Q: A phenylalanine on a loop of the putative cyclic ADP-D-ribose synthase ThsB1 meets two helices of a 63-residue minibinder.

The target is: MAKRVFFSFHYQDVIDFRVNVVRNHWVTKLNQSAAGVFDASLWEDAKKTSDIALKRLINGGLNNTSVTCVLIGSQTFNRRWVRYEIMKSIEKGNKIIGIHINAFKDKYGNIKSKGPNPFDYLGYQYSSDGKQLHLYEWTGGKWEEYKDLAPYRVNQIAPESLRGKFYSLSSVYRVYDWVADDGYNKFSSWVN

The starting binder is: MELTDETMSEIDEASFELSEAHRKGKMTKEELKEFLIKLLKIVDGKGETLEELLARMRKKYVK

In silico complex, binder last:
Amino acid sequence: MAKRVFFSFHYQDVIDFRVNVVRNHWVTKLNQSAAGVFDASLWEDAKKTSDIALKRLINGGLNNTSVTCVLIGSQTFNRRWVRYEIMKSIEKGNKIIGIHINAFKDKYGNIKSKGPNPFDYLGYQYSSDGKQLHLYEWTGGKWEEYKDLAPYRVNQIAPESLRGKFYSLSSVYRVYDWVADDGYNKFSSWVN
Amino acid sequence: MELTDETMSEIDEASFELSEAHRKGKMTKEELKEFLIKLLKIVDGKGETLEELLARMRKKYVK
Repeated sequence: MAKRVFFSFHYQDVIDFRVNVVRNHWVTKLNQSAAGVFDASLWEDAKKTSDIALKRLINGGLNNTSVTCVLIGSQTFNRRWVRYEIMKSIEKGNKIIGIHINAFKDKYGNIKSKGPNPFDYLGYQYSSDGKQLHLYEWTGGKWEEYKDLAPYRVNQIAPESLRGKFYSLSSVYRVYDWVADDGYNKFSSWVN
Repeated sequence: MELTDETMSEIDEASFELSEAHRKGKMTKEELKEFLIKLLKIVDGKGETLEELLARMRKKYVK
């Protein structure tokens, strides 16, 4: 199967953006899962009793994708299921990028406030033997070990220089601005 | 229920169609929430079949 992109986003922030992306022919290899099509807040409201089912849907949507693209609005950084999609993408080995979309005009011609970079609120630390990757999230003013996924066994033992050290995801993953960085012309290069 | 590649493809296609219905004003945000709740129940192996849910949703909101 050709390369596919998993989009992680707040549906309401991207409704006009998604239509524009589909219409303008640079997304012929996009695959949007059910988990990425709908508003993450709708999922949070709807799935009160079935975290396992929603995780299974997200995991299914990530299957056969190679790139995860986080579309960043004002609330994206703090959404539980956006965080899960990012963390699961790390486990799967997808390329991960972020894109600020706040300057893209909605149907009323309005733009939105730039939201925080979600990668600043997520982190990782290799185990002392270099065989596991522990994930962390910023909640309540502190770093806590991530609860929605277990530490995972790395494919390649971590170099000794990295073991035991904490890093934010923003030290590893790029974030672009759709308008300022010319996403219309550059998006395909960002995901390749 | 088992989430095969075929089942995921059906869920993804229907989800895109319903999101378009919502964008066009044919489906409310609350109706989307109801769909998502029912979908999660089906994934948990409860309620109606996926085929029944998707057929009903397409008939009602997708033309």

What surrounds that residue?

A: Target F38 belongs to a hydrophobic patch with L42, W43 and L57, while target R56 meets the binder's N-terminus. All structures and outcomes here are computed, so experiments might disagree. Mutations are always in the binder, and their contact partners are the target's. Each mutant is made from, and compared with, the running best.

Q: What do M8L, L36F and I37M do? M8 in helix 1 touches L57 and G60; in helix 2, L36 covers F38, L42 and W43, and I37 grazes A46.

A: They are predicted to be harmful. F36 keeps the same partners and M37 reaches W43, but binder L8 and L39 both lose L57, which may outweigh the gain.

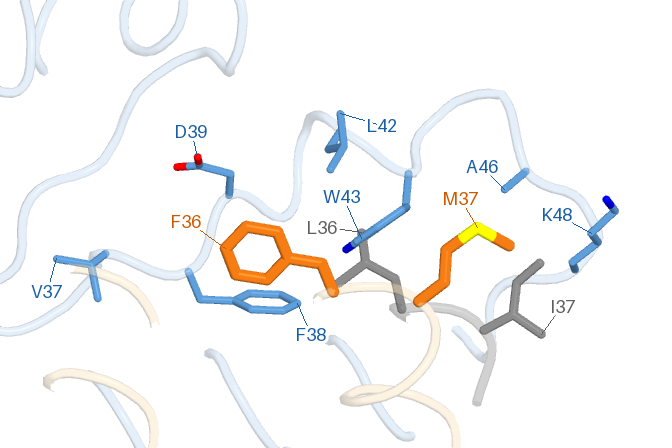
L36F and I37M near target F38, L42 and W43, with old side chains gray, new ones orange and target residues blue. Each close-up shows one of several predicted models, with close polar atoms joined by dashes; only those that persist from model to model count as bonds in the text.

Q: And M1L, M8E and E20F? M1's backbone hydrogen-bonds to R56, M8 lies on L57 and G60, and E20 in helix 1 has no steady partner.

A: This mutant is predicted to be very damaging and cannot be placed reliably. A charge beside hydrophobic L57 is one possible cause.

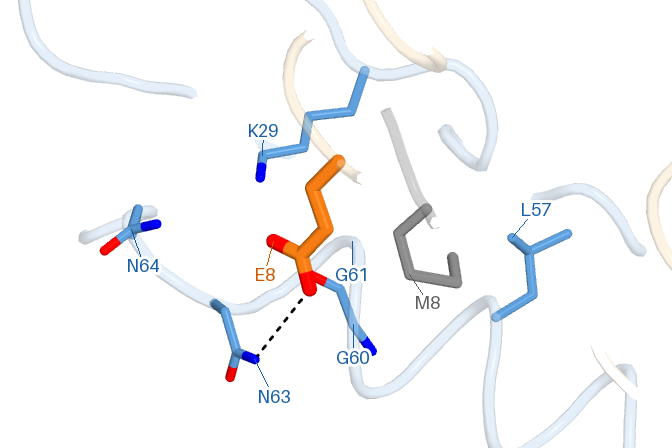
M8E beside target L57, G60 and G61.

Q: L3, in the N-terminal loop, rests on R56 and L57, and S19 in helix 1 brushes F38. What about L3Q with S19R?

A: The pair is predicted to be severely harmful. No dependable pose emerges; the new side chains may be too polar for these spots.

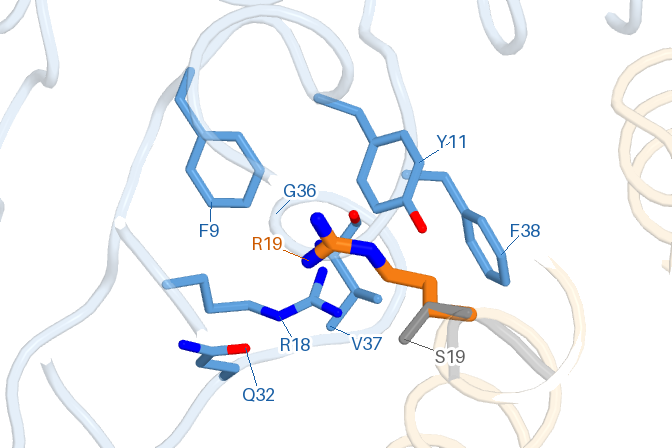
S19R, overlaid on the earlier pose, near target Y11, V37 and F38.

Q: How do D5E and F16K fare? In helix 1, D5 only skims N64, and F16 skims Q32.

A: They are predicted to be highly damaging, leaving the binder's position uncertain. Such faint original contacts do not explain it.

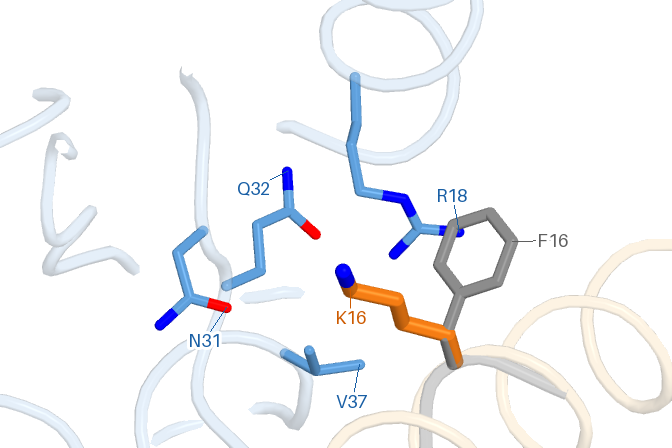
F16K, superimposed on the earlier pose, near target Q32 and V37.

Q: What of M8K and E20H, with M8 on L57 and G60 and E20 still unpartnered?

A: This combination is predicted to be very harmful, and its placement is unresolved. Both charges at position 8 now appear in poor mutants, suggesting a nonpolar preference, though E20 changes in each too.

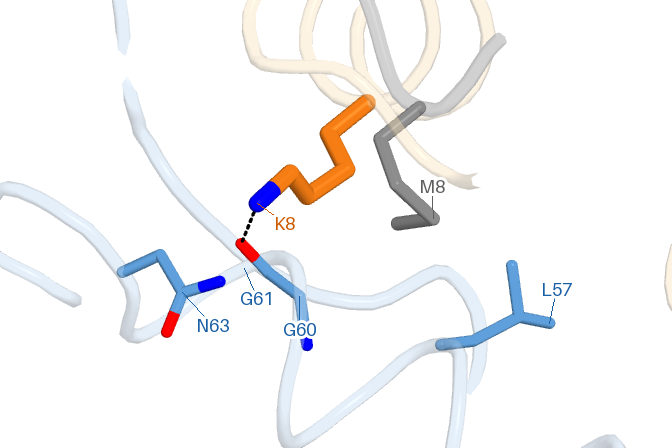
M8K beside target L57, G60 and N63.

Q: In helix 2, L39 touches L57 and D44 hydrogen-bonds to S50. What follows from L39A and D44Y?

A: Together they are predicted to be severely damaging, with no trustworthy pose. Alanine may leave a gap over L57, and tyrosine may fit poorly by S50.

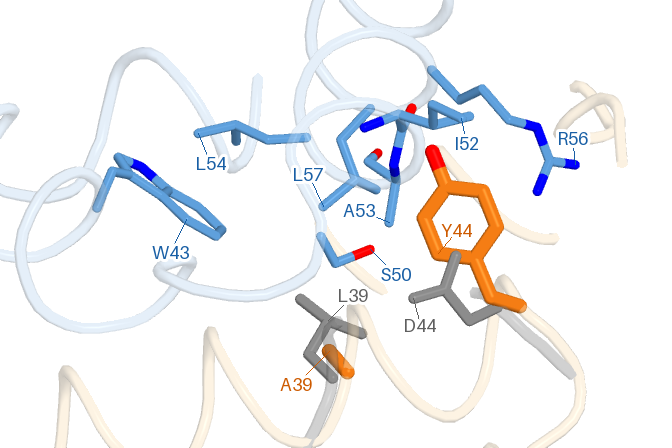
D44Y and L39A, overlaid on the earlier pose, near target S50 and L57.

Q: What about F16W and S19M, where the old residues just reach Q32 and F38, respectively?

A: This pair is predicted to be helpful, and the mutant replaces the starting binder as the running best. W16 lies against target N20, R23 and V37, and M19 against F38 and D39. Binder D12 also gains a salt bridge to R4 and contact with A35. The larger side chains probably fill spare room along helix 1, though neither earns the credit alone.

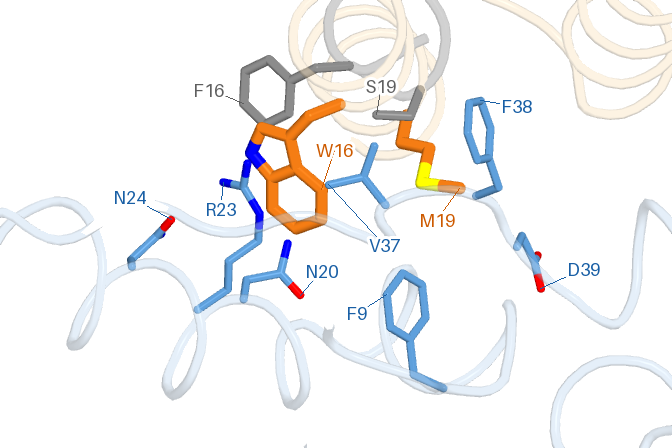
F16W and S19M near target N20, R23, V37 and F38.

Q: On that background, what do M8G, D12K and E20D do? M8 covers L57 and G60, D12 pairs with R4, and E20 now hydrogen-bonds to N20.

A: They are predicted to be highly harmful, and the binder finds no settled position. Lysine could repel R4, while glycine removes a side chain and may loosen the helix.

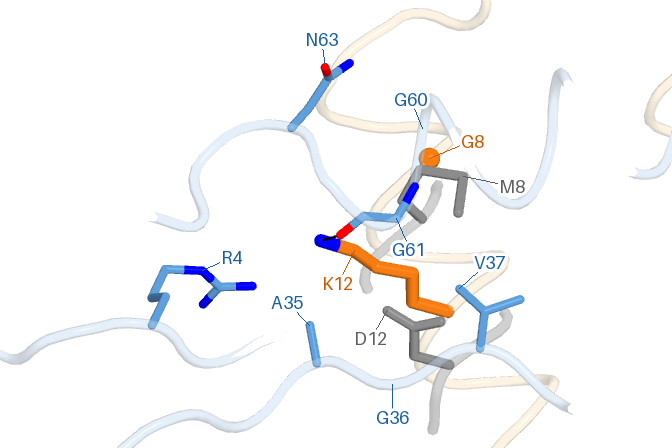
D12K and M8G near target R4, A35 and G60.

Q: And D12S, W16F and L40V? D12 meets R4 and A35, W16 meets target N20, R23 and V37, and L40 in helix 2 sits among W43, S50, A53 and L54.

A: The trio is predicted to be damaging. S12 loses the salt bridge, F16 touches target F9 and R23, and V40 retains only W43. Each side chain shrinks, probably loosening the fit.

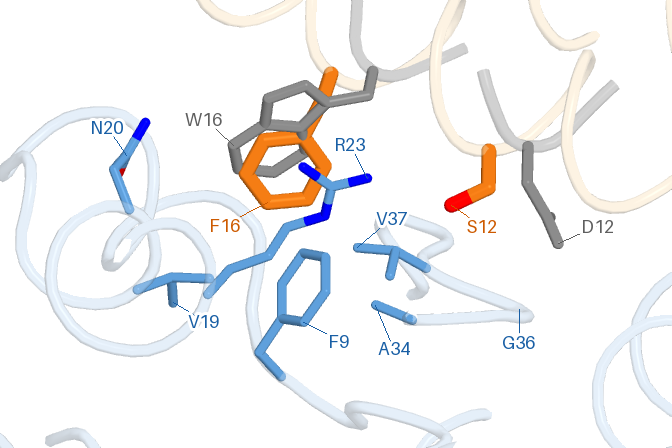
W16F and D12S near target F9, R23 and A34.

Q: Suppose D12S and L40V, from those same contacts, come with H22L instead? H22 in helix 1 hydrogen-bonds to Y11 and leans on it and I15.

A: That mutant is predicted to be harmful. L22 keeps only I15, V40 loses L54, and the R4 salt bridge disappears. Keeping W16 apparently cannot offset these losses.

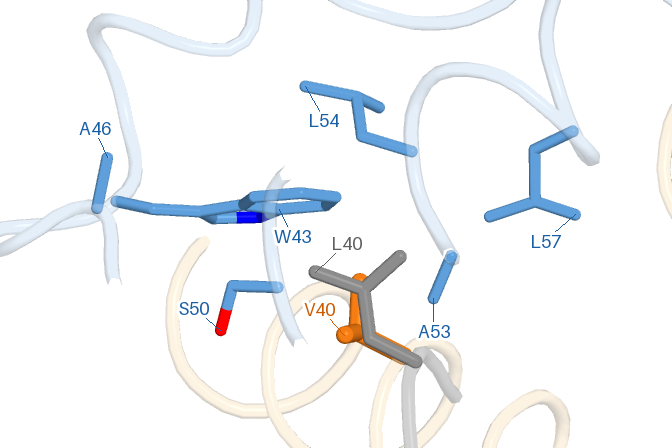
L40V among target W43, S50, A53 and L54.

Q: What happens with E20P, K29E and D44E? E20 bonds to N20, K29 in helix 2 rests on Y11 and L42, and D44 now only grazes T49 and A53.

A: They are predicted to be very damaging. E44 hydrogen-bonds to S50 and touches A53, but P20 has no steady partner and E29 hardly reaches L42. Proline may also distort helix 1.

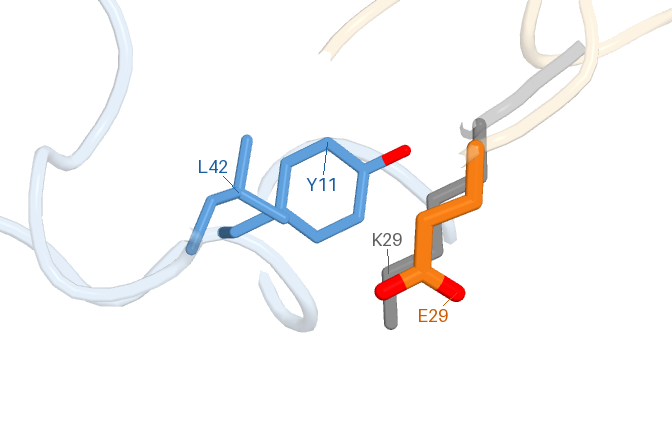
K29E beside target Y11 and L42.

Q: How about L3W, W16D and R23Y? L3 touches R56 and L57, W16 touches target N20, R23 and V37, and the binder's own R23, in helix 1, lies along I15 and F17.

A: This set is predicted to be severely harmful, with no reliable arrangement of the complex. Trading a broad ring for a small acid at position 16 is a plausible contributor.

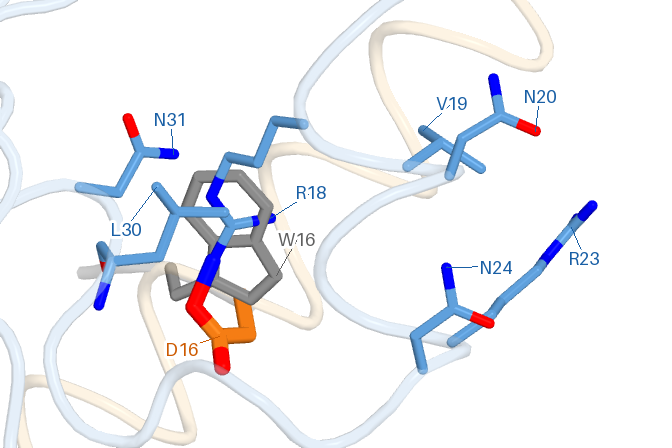
W16D near target V19, N20 and R23.

Q: Take W16F, E20D and L40Y. W16 has those same partners, E20 bonds to N20, and L40 contacts W43, S50, A53 and L54. What results?

A: The mutant is predicted to be damaging. F16 touches target F9, V19 and R23, and Y40 gains L57 but leaves S50 and A53. D20 loses the hydrogen bond, perhaps because aspartate is too short.

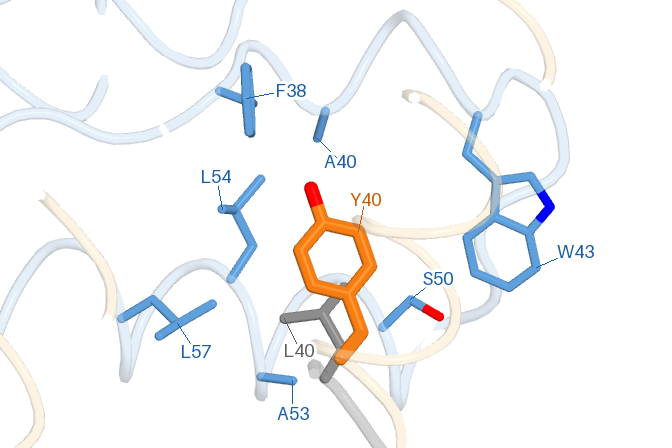
L40Y among target W43, A53, L54 and L57.

Q: And S15V with W16F? S15 in helix 1 sits against F38, next to W16 on target N20, R23 and V37.

A: These are predicted to be harmful. V15 contacts V37 instead of F38, and F16 keeps only target R23, although binder I37 gains A46. Every mutant restoring F16 falls behind, suggesting that the larger ring matters, but none isolates it.

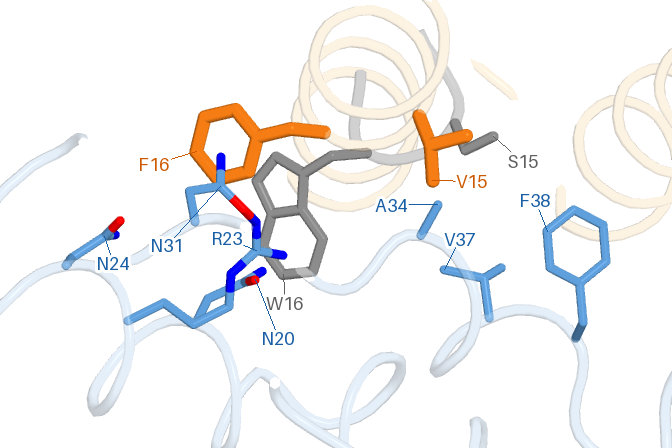
W16F and S15V near target R23, V37 and F38.

Q: What do H22S, K33R and L36M do? H22 meets Y11 and I15, K33 in helix 2 touches L42 and forms a salt bridge with D45, and L36 covers F38, L42 and W43.

A: They are predicted to be advantageous, and all three join the running best. S22 preserves the Y11 hydrogen bond. R33 gives up D45 but bonds to the L42 backbone and lies on L42 and W43. M36 keeps F38 and W43, while binder L32 gains Y11. Arginine's reach and methionine's flexibility may suit this patch, though their effects cannot be separated from that of S22.

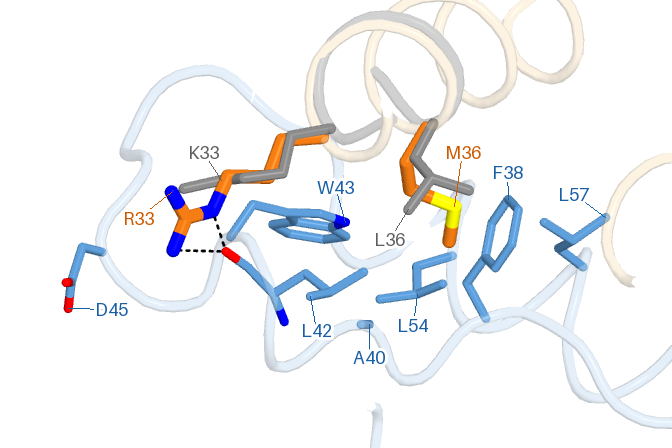
L36M and K33R near target F38, L42, W43 and D45.

Q: From there, what about L3K and S15A? L3 now rests on R56, and S15 on F38.

A: The pair is predicted to be highly damaging. Neither new residue holds a steady contact, M1 loses its bond to R56, and binder M8 and L39 lose L57. Repulsion between K3 and R56 could dislodge the N-terminus.

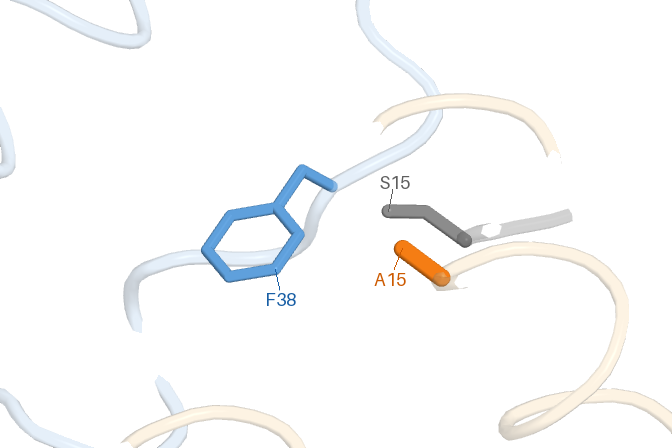
S15A beside target F38.

Q: How do M1V and L3A fare, given that M1's backbone and L3 both meet R56?

A: They are predicted to be very harmful. Both positions lose steady contact, although binder D44 gains a salt bridge with R56. Leucine's bulk may help hold the loop where its backbone can bond.

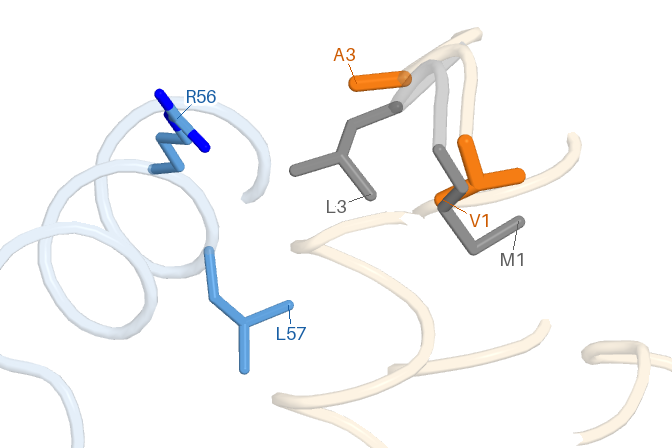
L3A and M1V near target R56 and L57.

Q: In helix 2, L32 touches Y11, F38 and L42, and F35 touches F38. What follows from L32W and F35I?

A: This mutant is predicted to be severely damaging. W32 swaps F38 for D39, and I35 has no steady partner. Binder W16, R23 and R33 lose V14, I15 and L42, respectively, so a changed fit around F38 may shift both helices.

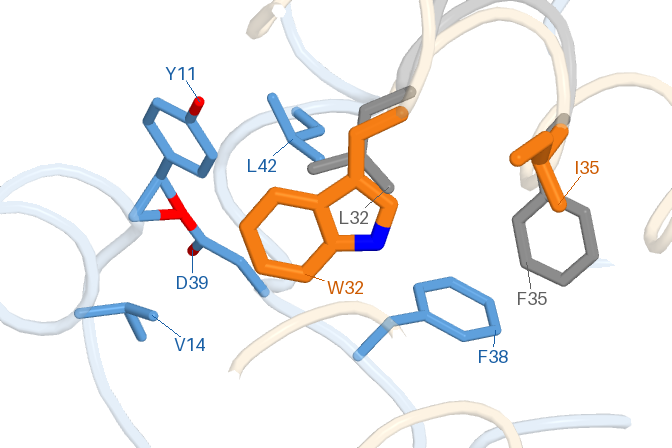
L32W and F35I near target Y11, F38, D39 and L42.

Q: Which design is best overall?

A: It carries F16W, S19M, H22S, K33R and L36M, which together are predicted to be very helpful relative to the start, with a confidently modelled interface.

Its sequence is: MELTDETMSEIDEASWELMEASRKGKMTKEELREFMIKLLKIVDGKGETLEELLARMRKKYVK

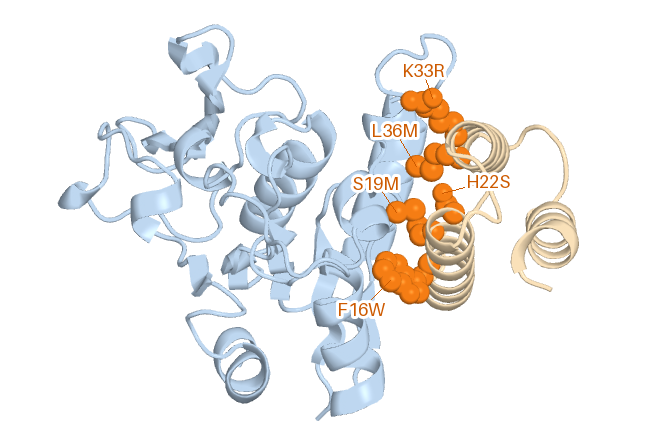
The final complex, with the target pale blue, the binder pale orange and side chains that differ from the start as orange spheres.

Q: What does this target want from a binder?

A: The predictions favor enclosing target F38 with hydrophobic M19, L32, F35 and M36, alongside small S15. They favor nonpolar M8, I11 and L39 over target L57, leucine at 40 against W43, A53 and L54, and L3 beside target R56, which bonds to the backbones of M1 and V43. At 16 they prefer a large aromatic, tryptophan, against target V14, V19, N20 and R23.

Around that core they favor polar links: binder D12 to R4, E20 to N20, S22 to Y11 and R33 to the L42 backbone. They disfavor charges at 8 or 16, replacing L3, removing the acid at 12, shrinking L39 or L40, reshaping L32 and F35, and putting glycine or proline in helix 1. Because every mutant combines mutations, each single-position preference remains an inference.